# Side-chain changes in a nanobody modelled against a DUF465 protein

A tryptophan on a helical surface, with leucines and charged residues nearby, was the landmark of the site studied here. The target was a DUF465 domain-containing protein from Roseomonas, possibly a single domain of it, and the binder was a nanobody (VHH). All structures and binding effects below were computed, and none was measured.

Target sequence: MSRQLKTEKACDWLAALDRRHAHLEATLREALACSLPGSERLNQIKSEKLRVKDQIASLNLYLRGKPISGSEPSAQC

Starting nanobody: QVQLQESGGGLVQAGGSLRLSCAASGRTFSNARMGWFRQAPGTEREFVAAIDWSGGSSYYADSVKGRFTISIDKAKNTVYLQMNSLKPEDTAVYYCAALIFLPGGEPDDYWGQGTQVTVSS

Predicted structure:
Amino acid sequence: MSRQLKTEKACDWLAALDRRHAHLEATLREALACSLPGSERLNQIKSEKLRVKDQIASLNLYLRGKPISGSEPSAQC
Amino acid sequence: QVQLQESGGGLVQAGGSLRLSCAASGRTFSNARMGWFRQAPGTEREFVAAIDWSGGSSYYADSVKGRFTISIDKAKNTVYLQMNSLKPEDTAVYYCAALIFLPGGEPDDYWGQGTQVTVSS
Repeated sequence: MSRQLKTEKACDWLAALDRRHAHLEATLREALACSLPGSERLNQIKSEKLRVKDQIASLNLYLRGKPISGSEPSAQC
Repeated sequence: QVQLQESGGGLVQAGGSLRLSCAASGRTFSNARMGWFRQAPGTEREFVAAIDWSGGSSYYADSVKGRFTISIDKAKNTVYLQMNSLKPEDTAVYYCAALIFLPGGEPDDYWGQGTQVTVSS
């Protein structure tokens, strides 16, 4: 029952993860310019970026499963 | 089940410092993302900072980067937000939050009740 604002709070976390993903993309671009392909540093950045992308996808899927109120648009965040 | 309780809020002058604490009780979570959000009256809640419980990797909103530091003490199950060089625009209710993903990918989250931070000019 304490989950009454779950959609709103999922949107808060989604915004935070979107910002994190954008930061990791920028970090990866910089690292690619300065590092050999396949380095452990590059692989770690790519792995975290994928993890964040999967979490974003899971949150978006969860949001699609929420009931739509009569006055609320179906698009979330 | 996890419960989060914030503490350490209060009134502080601009330029001052304050340390918020978030005590987690209940089960431990090794893959949680812990974070702080804040909301001023008449505004939408905004992200402040987050840290991965397991790896200690942290990240911040641009508005607080360089002034705020998030950290964890695993022995105490506590997350901290050290806030330095406070500005009146940092005035808000600060919420501690945890995000985990259950087996099967469903998100699960926990939120504290919030603690008021007021920065006077």

Nanobody positions were numbered sequentially along the chain, without an antibody numbering scheme. Each mutant was built on and compared with the baseline, meaning the best design up to that point.

## 1. Positions 98 and 101

The first mutant changed A to Y at position 98 and F to Q at position 101, both in CDR3. A98 had only grazed the target's W13, while F101 had rested against target Q55 and S58.

Predicted affinity was much lower, and the starting design remained the baseline. No reliable pose emerged. Replacing the ring with an amide may have cost packing, or the tyrosine may have crowded the base of the loop.

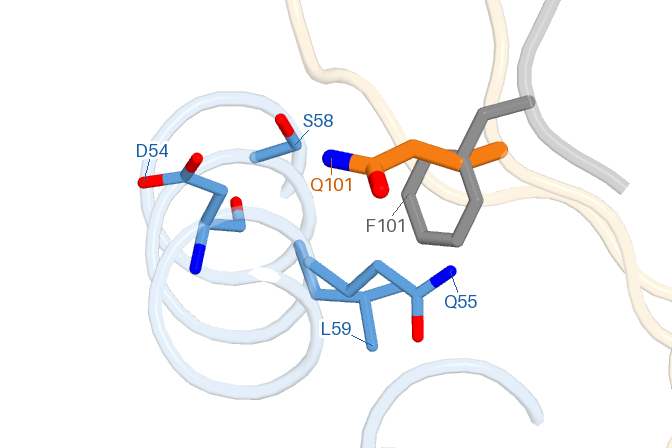
F to Q at position 101, overlaid on the earlier pose near target Q55 and S58, with the old side chain gray, the new one orange and target residues blue. In every panel, a dashed line is a polar contact in that particular model; a bond that most other predictions lack is treated as absent in the text.

## 2. Positions 59 and 110

Next came Y to R at position 59 in CDR2 and Y to L at position 110 in CDR3. Y59 had lain against the target's R20; Y110 had made no lasting contact.

The predicted effect was strongly negative, and both changes were dropped. The complex could not be modelled with confidence. An aromatic ring can stack against arginine, so the likely costs were the lost ring and a new positive charge beside target R20.

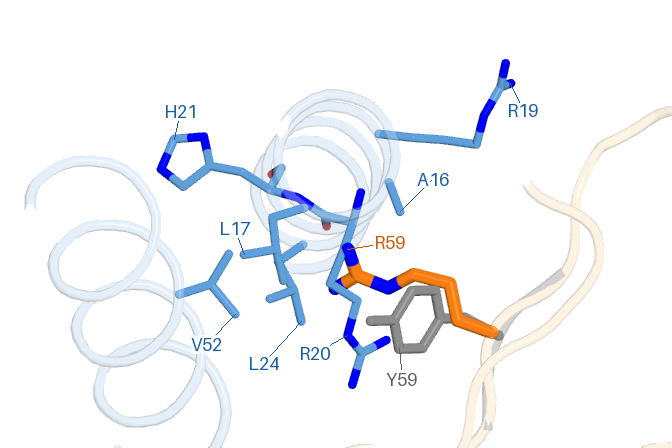
Y to R at position 59, overlaid on the earlier pose near target R19 and R20.

## 3. Positions 101 and 108

Within CDR3, F to Y at position 101 accompanied D to I at position 108. F101 had contacted target Q55 and S58, and D108 had formed a salt bridge with target K6.

Predicted binding was far weaker, so the baseline stood. The mutant's placement was uncertain. Isoleucine could not keep the salt bridge, and the added hydroxyl may have fitted poorly, but their effects were inseparable.

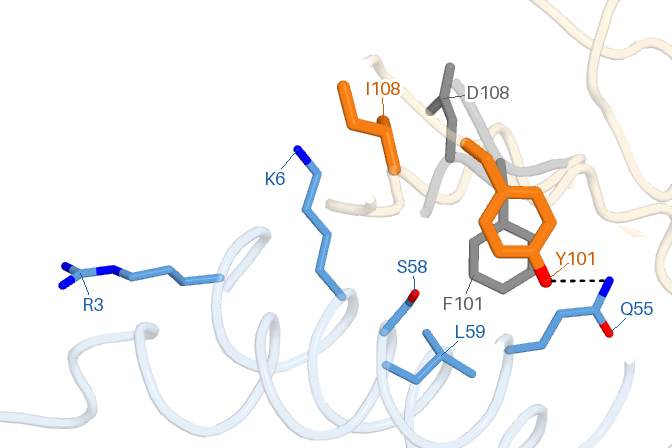
F to Y at position 101 and D to I at position 108, with target K6, Q55 and S58.

## 4. Positions 33 and 97

This mutant combined R to Q at position 33 in CDR1 with A to G at position 97 in CDR3. R33 had packed on target W13 and L17, hydrogen-bonded to Q55 and paired with E48, while lying near the like-charged R51. A97 had touched target W13.

Predicted affinity was much higher, and the mutant became the baseline. Q33 retained the packing and the hydrogen bond, whereas G97 hardly reached the tryptophan. Binder N31 and S57 gained hydrogen bonds to target Q55 and E48, respectively, although binder D108 lost its salt bridge. Relief of the repulsion from target R51 plausibly outweighed the lost ion pairs, but neither change was tested alone.

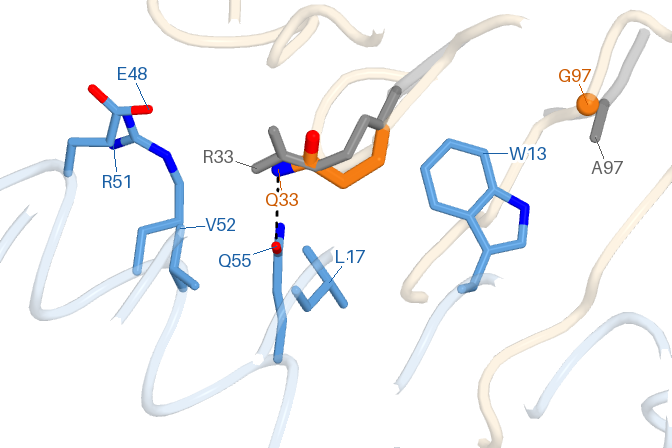
R to Q at position 33 and A to G at position 97, with target W13, L17, E48, R51 and Q55.

## 5. Positions 35, 98 and 99

The changes were G to R at position 35 in CDR1, and A to R at position 98 and L to G at position 99 in CDR3. G35 and A98 had skimmed target W13, and L99 had packed against it and target L59.

The predicted effect was large and negative; nothing was kept. No dependable pose was found. Glycine removed a hydrophobic contact, and the arginines probably needed more room than these positions offered.

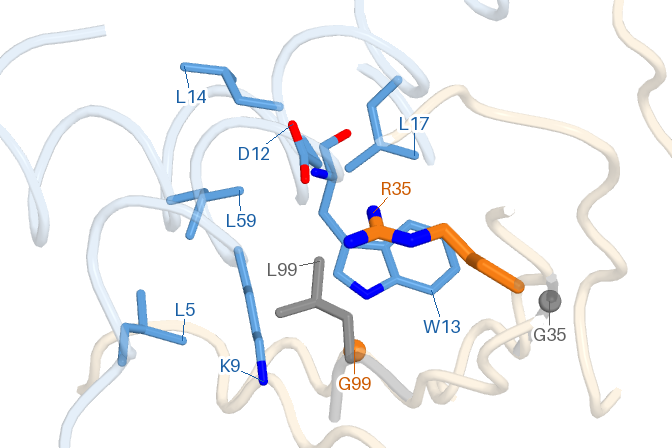
L to G at position 99 and G to R at position 35, overlaid on the earlier pose around target W13, L17 and L59.

## 6. Positions 59 and 101

Y to E at position 59 was paired with F to T at position 101. The tyrosine had leaned on target R20, and the phenylalanine on target Q55 and S58.

With far weaker predicted binding, the mutant was set aside. E59 lay against target R19 and R20 without forming a salt bridge, and T101 scarcely reached target Q55. Broad ring surfaces apparently mattered more here than an opposite charge.

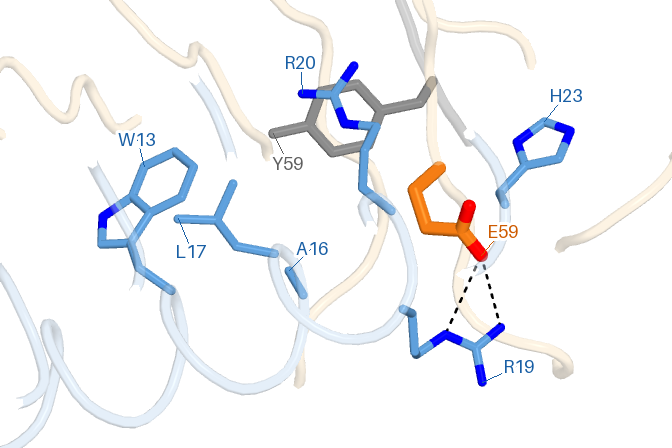
Y to E at position 59, beside target R19 and R20.

## 7. Positions 31, 34 and 55

CDR1 received N to R at position 31 and M to R at position 34, and CDR2 received G to N at position 55. N31 had hydrogen-bonded to target Q55; M34 and G55 had brushed target W13 and R51, respectively.

Predicted affinity was essentially unchanged, and the baseline was retained. R31 made no steady contact, R34 stayed marginal, and N55 hydrogen-bonded to target E48. The new bond may have offset the lost one.

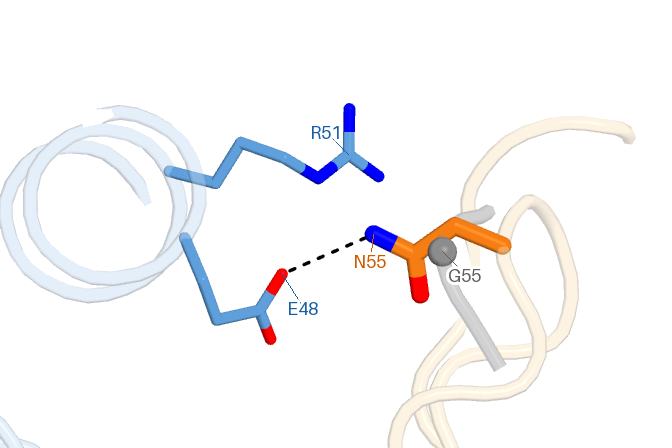
G to N at position 55, with target E48 and R51.

## 8. Positions 55, 97 and 109

Here the changes were G to S at position 55, G to A at position 97 and D to M at position 109 in CDR3. All had been peripheral: G55 near target R51, G97 near W13, and D109 near K6, K9 and A10.

Predicted binding was stronger, making this the new baseline. S55 hydrogen-bonded to target E48 as binder S57 lost that bond. A97 again packed on target W13, and M109 settled against target K9, A10 and Y62. Methionine probably suited this patch because lysine stems, alanine and a tyrosine ring together offer a largely nonpolar surface, though the credit was shared.

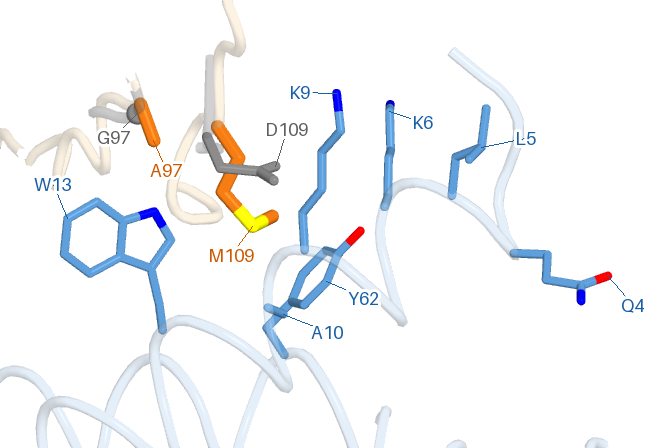
D to M at position 109 and G to A at position 97, with target K9, A10, W13 and Y62.

## 9. Positions 33, 58 and 106

Q to D at position 33 was combined with S to T at position 58 in CDR2 and E to G at position 106 in CDR3. Q33 had contacted target W13, L17 and Q55. Binder S58 had grazed target R20, and E106 had held no contact.

The predicted effect was neutral, and the changes were not adopted. D33 gained a salt bridge to target R51 but lost L17, while binder N31 and S55 lost their hydrogen bonds. T58 and G106 remained peripheral. The gains and losses seemed to cancel.

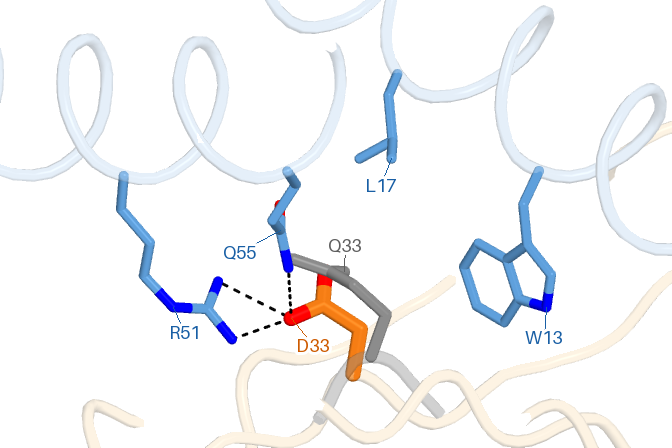
Q to D at position 33, among target W13, L17, R51 and Q55.

## 10. Positions 57, 59 and 99

This mutant carried S to N at position 57 in CDR2, Y to L at position 59 and L to F at position 99. S57 had hydrogen-bonded to target R20 and touched E48. Y59 had packed on target R20, and L99 on target W13 and L59.

Predicted affinity was far lower, leaving the baseline in place. The binding mode was unresolved. Another loss of the ring at position 59, or extra bulk at either other position, could have been responsible.

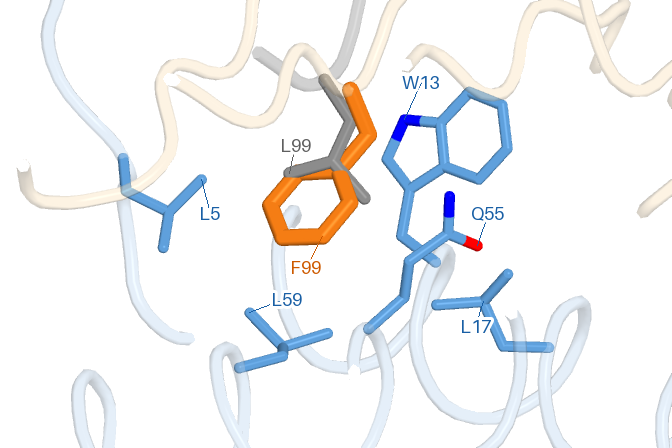
L to F at position 99, near target W13, L17 and L59.

## 11. Positions 58, 106 and 107

S to T at position 58 and E to G at position 106 returned, now with P to L at position 107 in CDR3. The first two residues had made little or no contact, whereas P107 had packed on target L59 and Y62.

The predicted effect was positive, and all three changes entered the baseline. L107 covered target S58 as well as L59 and Y62, while T58 and G106 barely met the target. Binder D52 and S57 gained hydrogen bonds to target Q55 and E48, respectively. Leucine's longer nonpolar reach was the likeliest cause, since the other changes had appeared in a neutral mutant, although it was not isolated.

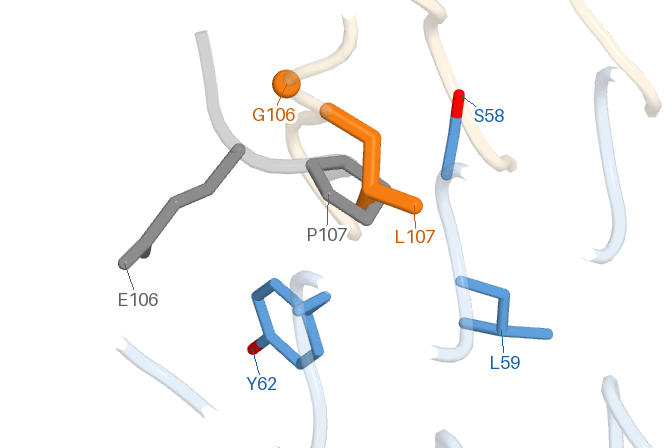
P to L at position 107 and E to G at position 106, with target S58, L59 and Y62.

## 12. Positions 55 and 99

S to A at position 55 was made together with L to F at position 99. S55 had hydrogen-bonded to target E48, and L99 had sat against target W13 and L59.

Much weaker predicted binding ruled the mutant out. A55 could not form the hydrogen bond. F99 kept the leucine's partners, but the pose shifted and the salt bridge from binder R45 to target D12 broke. The larger ring may have displaced the nanobody.

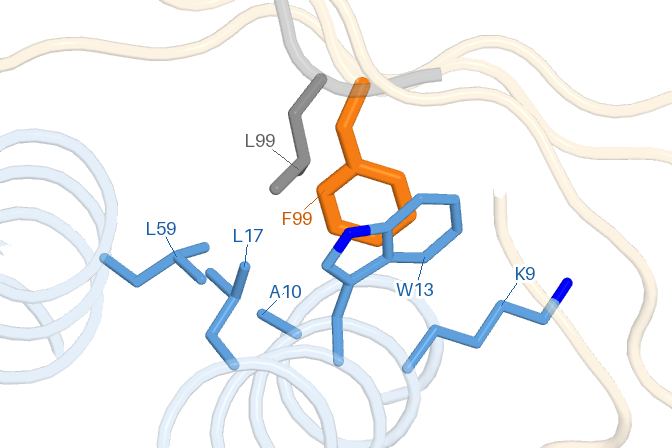
L to F at position 99, with target W13, L17 and L59.

## 13. Positions 33, 108 and 109

The changes were Q to N at position 33, D to E at position 108 and M to K at position 109. Q33 had engaged target W13, L17 and Q55, and D108 had lacked a steady partner. M109 had spanned target K6, K9, A10 and Y62.

Predicted affinity was much lower, and the baseline held. The shorter N33 lost target L17, and E108 found no partner. K109 kept only target Y62 and approached the like-charged K66. Reduced packing and repulsion probably both contributed.

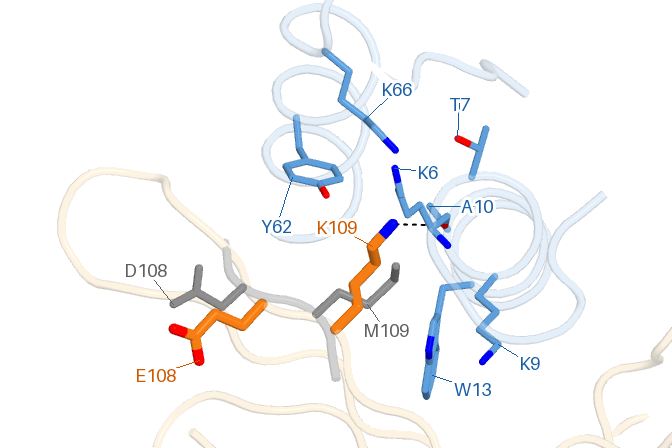
M to K at position 109 and D to E at position 108, with target K6, K9, Y62 and K66.

## 14. Positions 35, 98 and 109

G to Y at position 35 was joined by A to W at position 98 and M to W at position 109. G35 and A98 had lightly touched target W13, while M109 had covered target K6, K9, A10 and Y62.

The predicted effect was sharply negative, and the mutant was discarded. It gave no trustworthy pose. Overcrowding seemed likely, consistent with the earlier mutants that enlarged position 35 or 98.

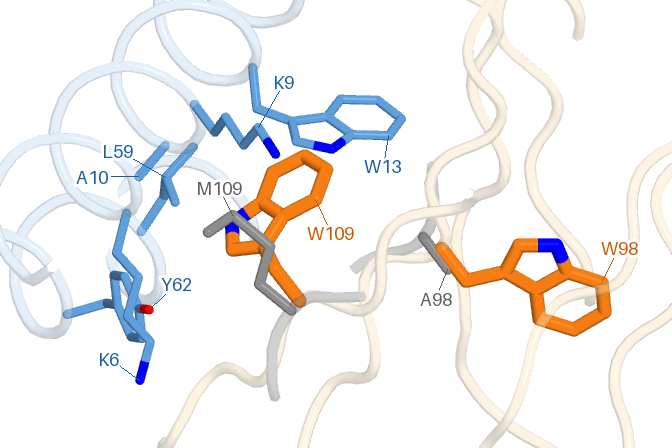
M to W at position 109 and A to W at position 98, overlaid on the earlier pose near target K9, W13 and Y62.

## 15. Positions 55, 97 and 109

This mutant introduced S to Q at position 55, A to I at position 97 and M to G at position 109. S55 had bonded to target E48, A97 had packed on target W13, and M109 had occupied the patch between target K6 and Y62.

Predicted binding was far weaker; none of the changes was retained. In a shifted pose, Q55 of the binder touched target E48 without a hydrogen bond, I97 barely met target W13, and the G109 backbone bonded to target S71. Vacating the methionine's patch while adding bulk beside the tryptophan may have unseated the nanobody.

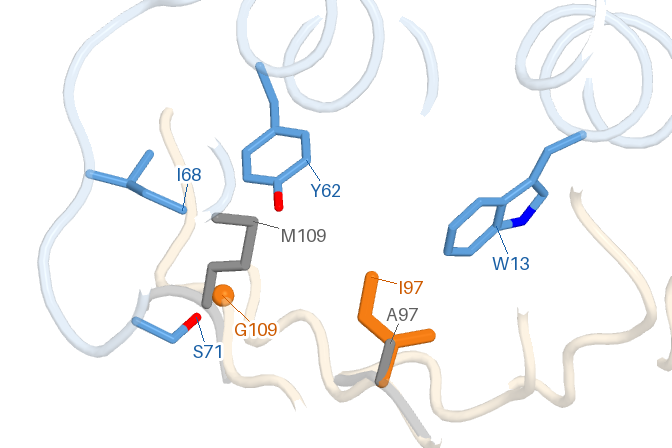
M to G at position 109 and A to I at position 97, with the old binder overlaid on the new pose near target W13, Y62 and S71.

## 16. Positions 57, 107 and 109

S to E at position 57 was combined with L to Y at position 107 and M to Y at position 109. S57 had hydrogen-bonded to target R20 and E48. L107 had packed on target S58, L59 and Y62, and M109 on target K6, K9, A10 and Y62.

The mutant had much lower predicted affinity and was not kept. Its pose could not be established. Glutamate may have been repelled by target E48, and rigid rings may have fitted less well than the aliphatic chains.

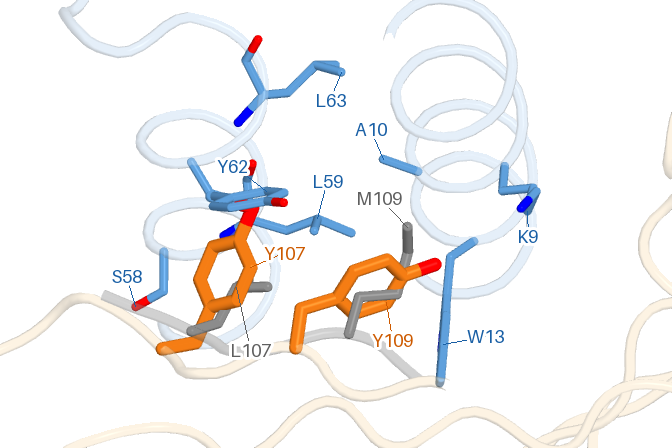
M to Y at position 109 and L to Y at position 107, with target K9, A10, L59 and Y62.

## The best design and what the predictions favored

Mutant 11 was the best overall, with a confidently modelled interface and much higher predicted affinity than the start. It differed from the starting nanobody by Q33, S55, T58, G106, L107 and M109.

Final nanobody: QVQLQESGGGLVQAGGSLRLSCAASGRTFSNAQMGWFRQAPGTEREFVAAIDWSSGSTYYADSVKGRFTISIDKAKNTVYLQMNSLKPEDTAVYYCAALIFLPGGGLDMYWGQGTQVTVSS

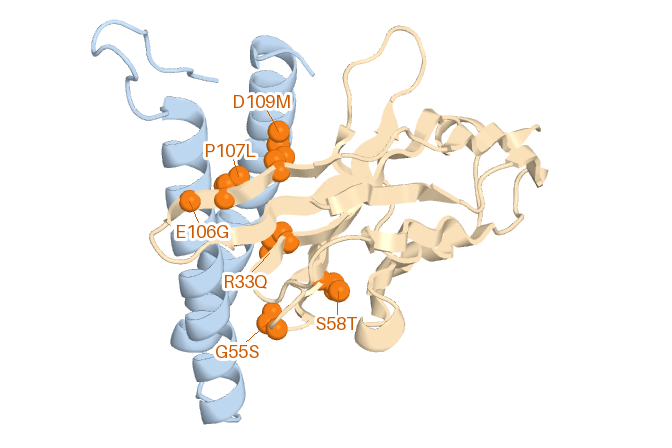
The final complex, with the target pale blue, the binder pale orange and side chains that differ from the start as orange spheres.

The predictions favored a close, mostly nonpolar enclosure of target W13, supplied by binder Q33, F37, A50, A97, L99 and W111. Position 97 accommodated alanine or glycine, and position 99 did best with leucine. Alongside these, the models preferred aliphatic L107 against target S58, L59 and Y62, and flexible M109 against target K6, K9, A10 and Y62. They also favored keeping binder Y59 on target R19 and R20, and F101 on target Q55 and S58.

On the polar side, binder Q33 reached target L17 and Q55 without placing a positive charge near R51, and aspartate was a comparable alternative. Small hydroxyl side chains at binder positions 55 and 57 suited target E48, with S57 also bonding to R20. Salt bridges from binder R45 to target D12 and from binder D52 to target R51 completed the interface, though neither binder residue was varied.

Because changes always came in groups, the preferences at single positions remained inferences. With that limit, the predictions argued against bulk at binder positions 35, 97 and 98, against replacing Y59, L99 or F101, against enlarging S57, and against lysine, glycine or an aromatic ring at position 109.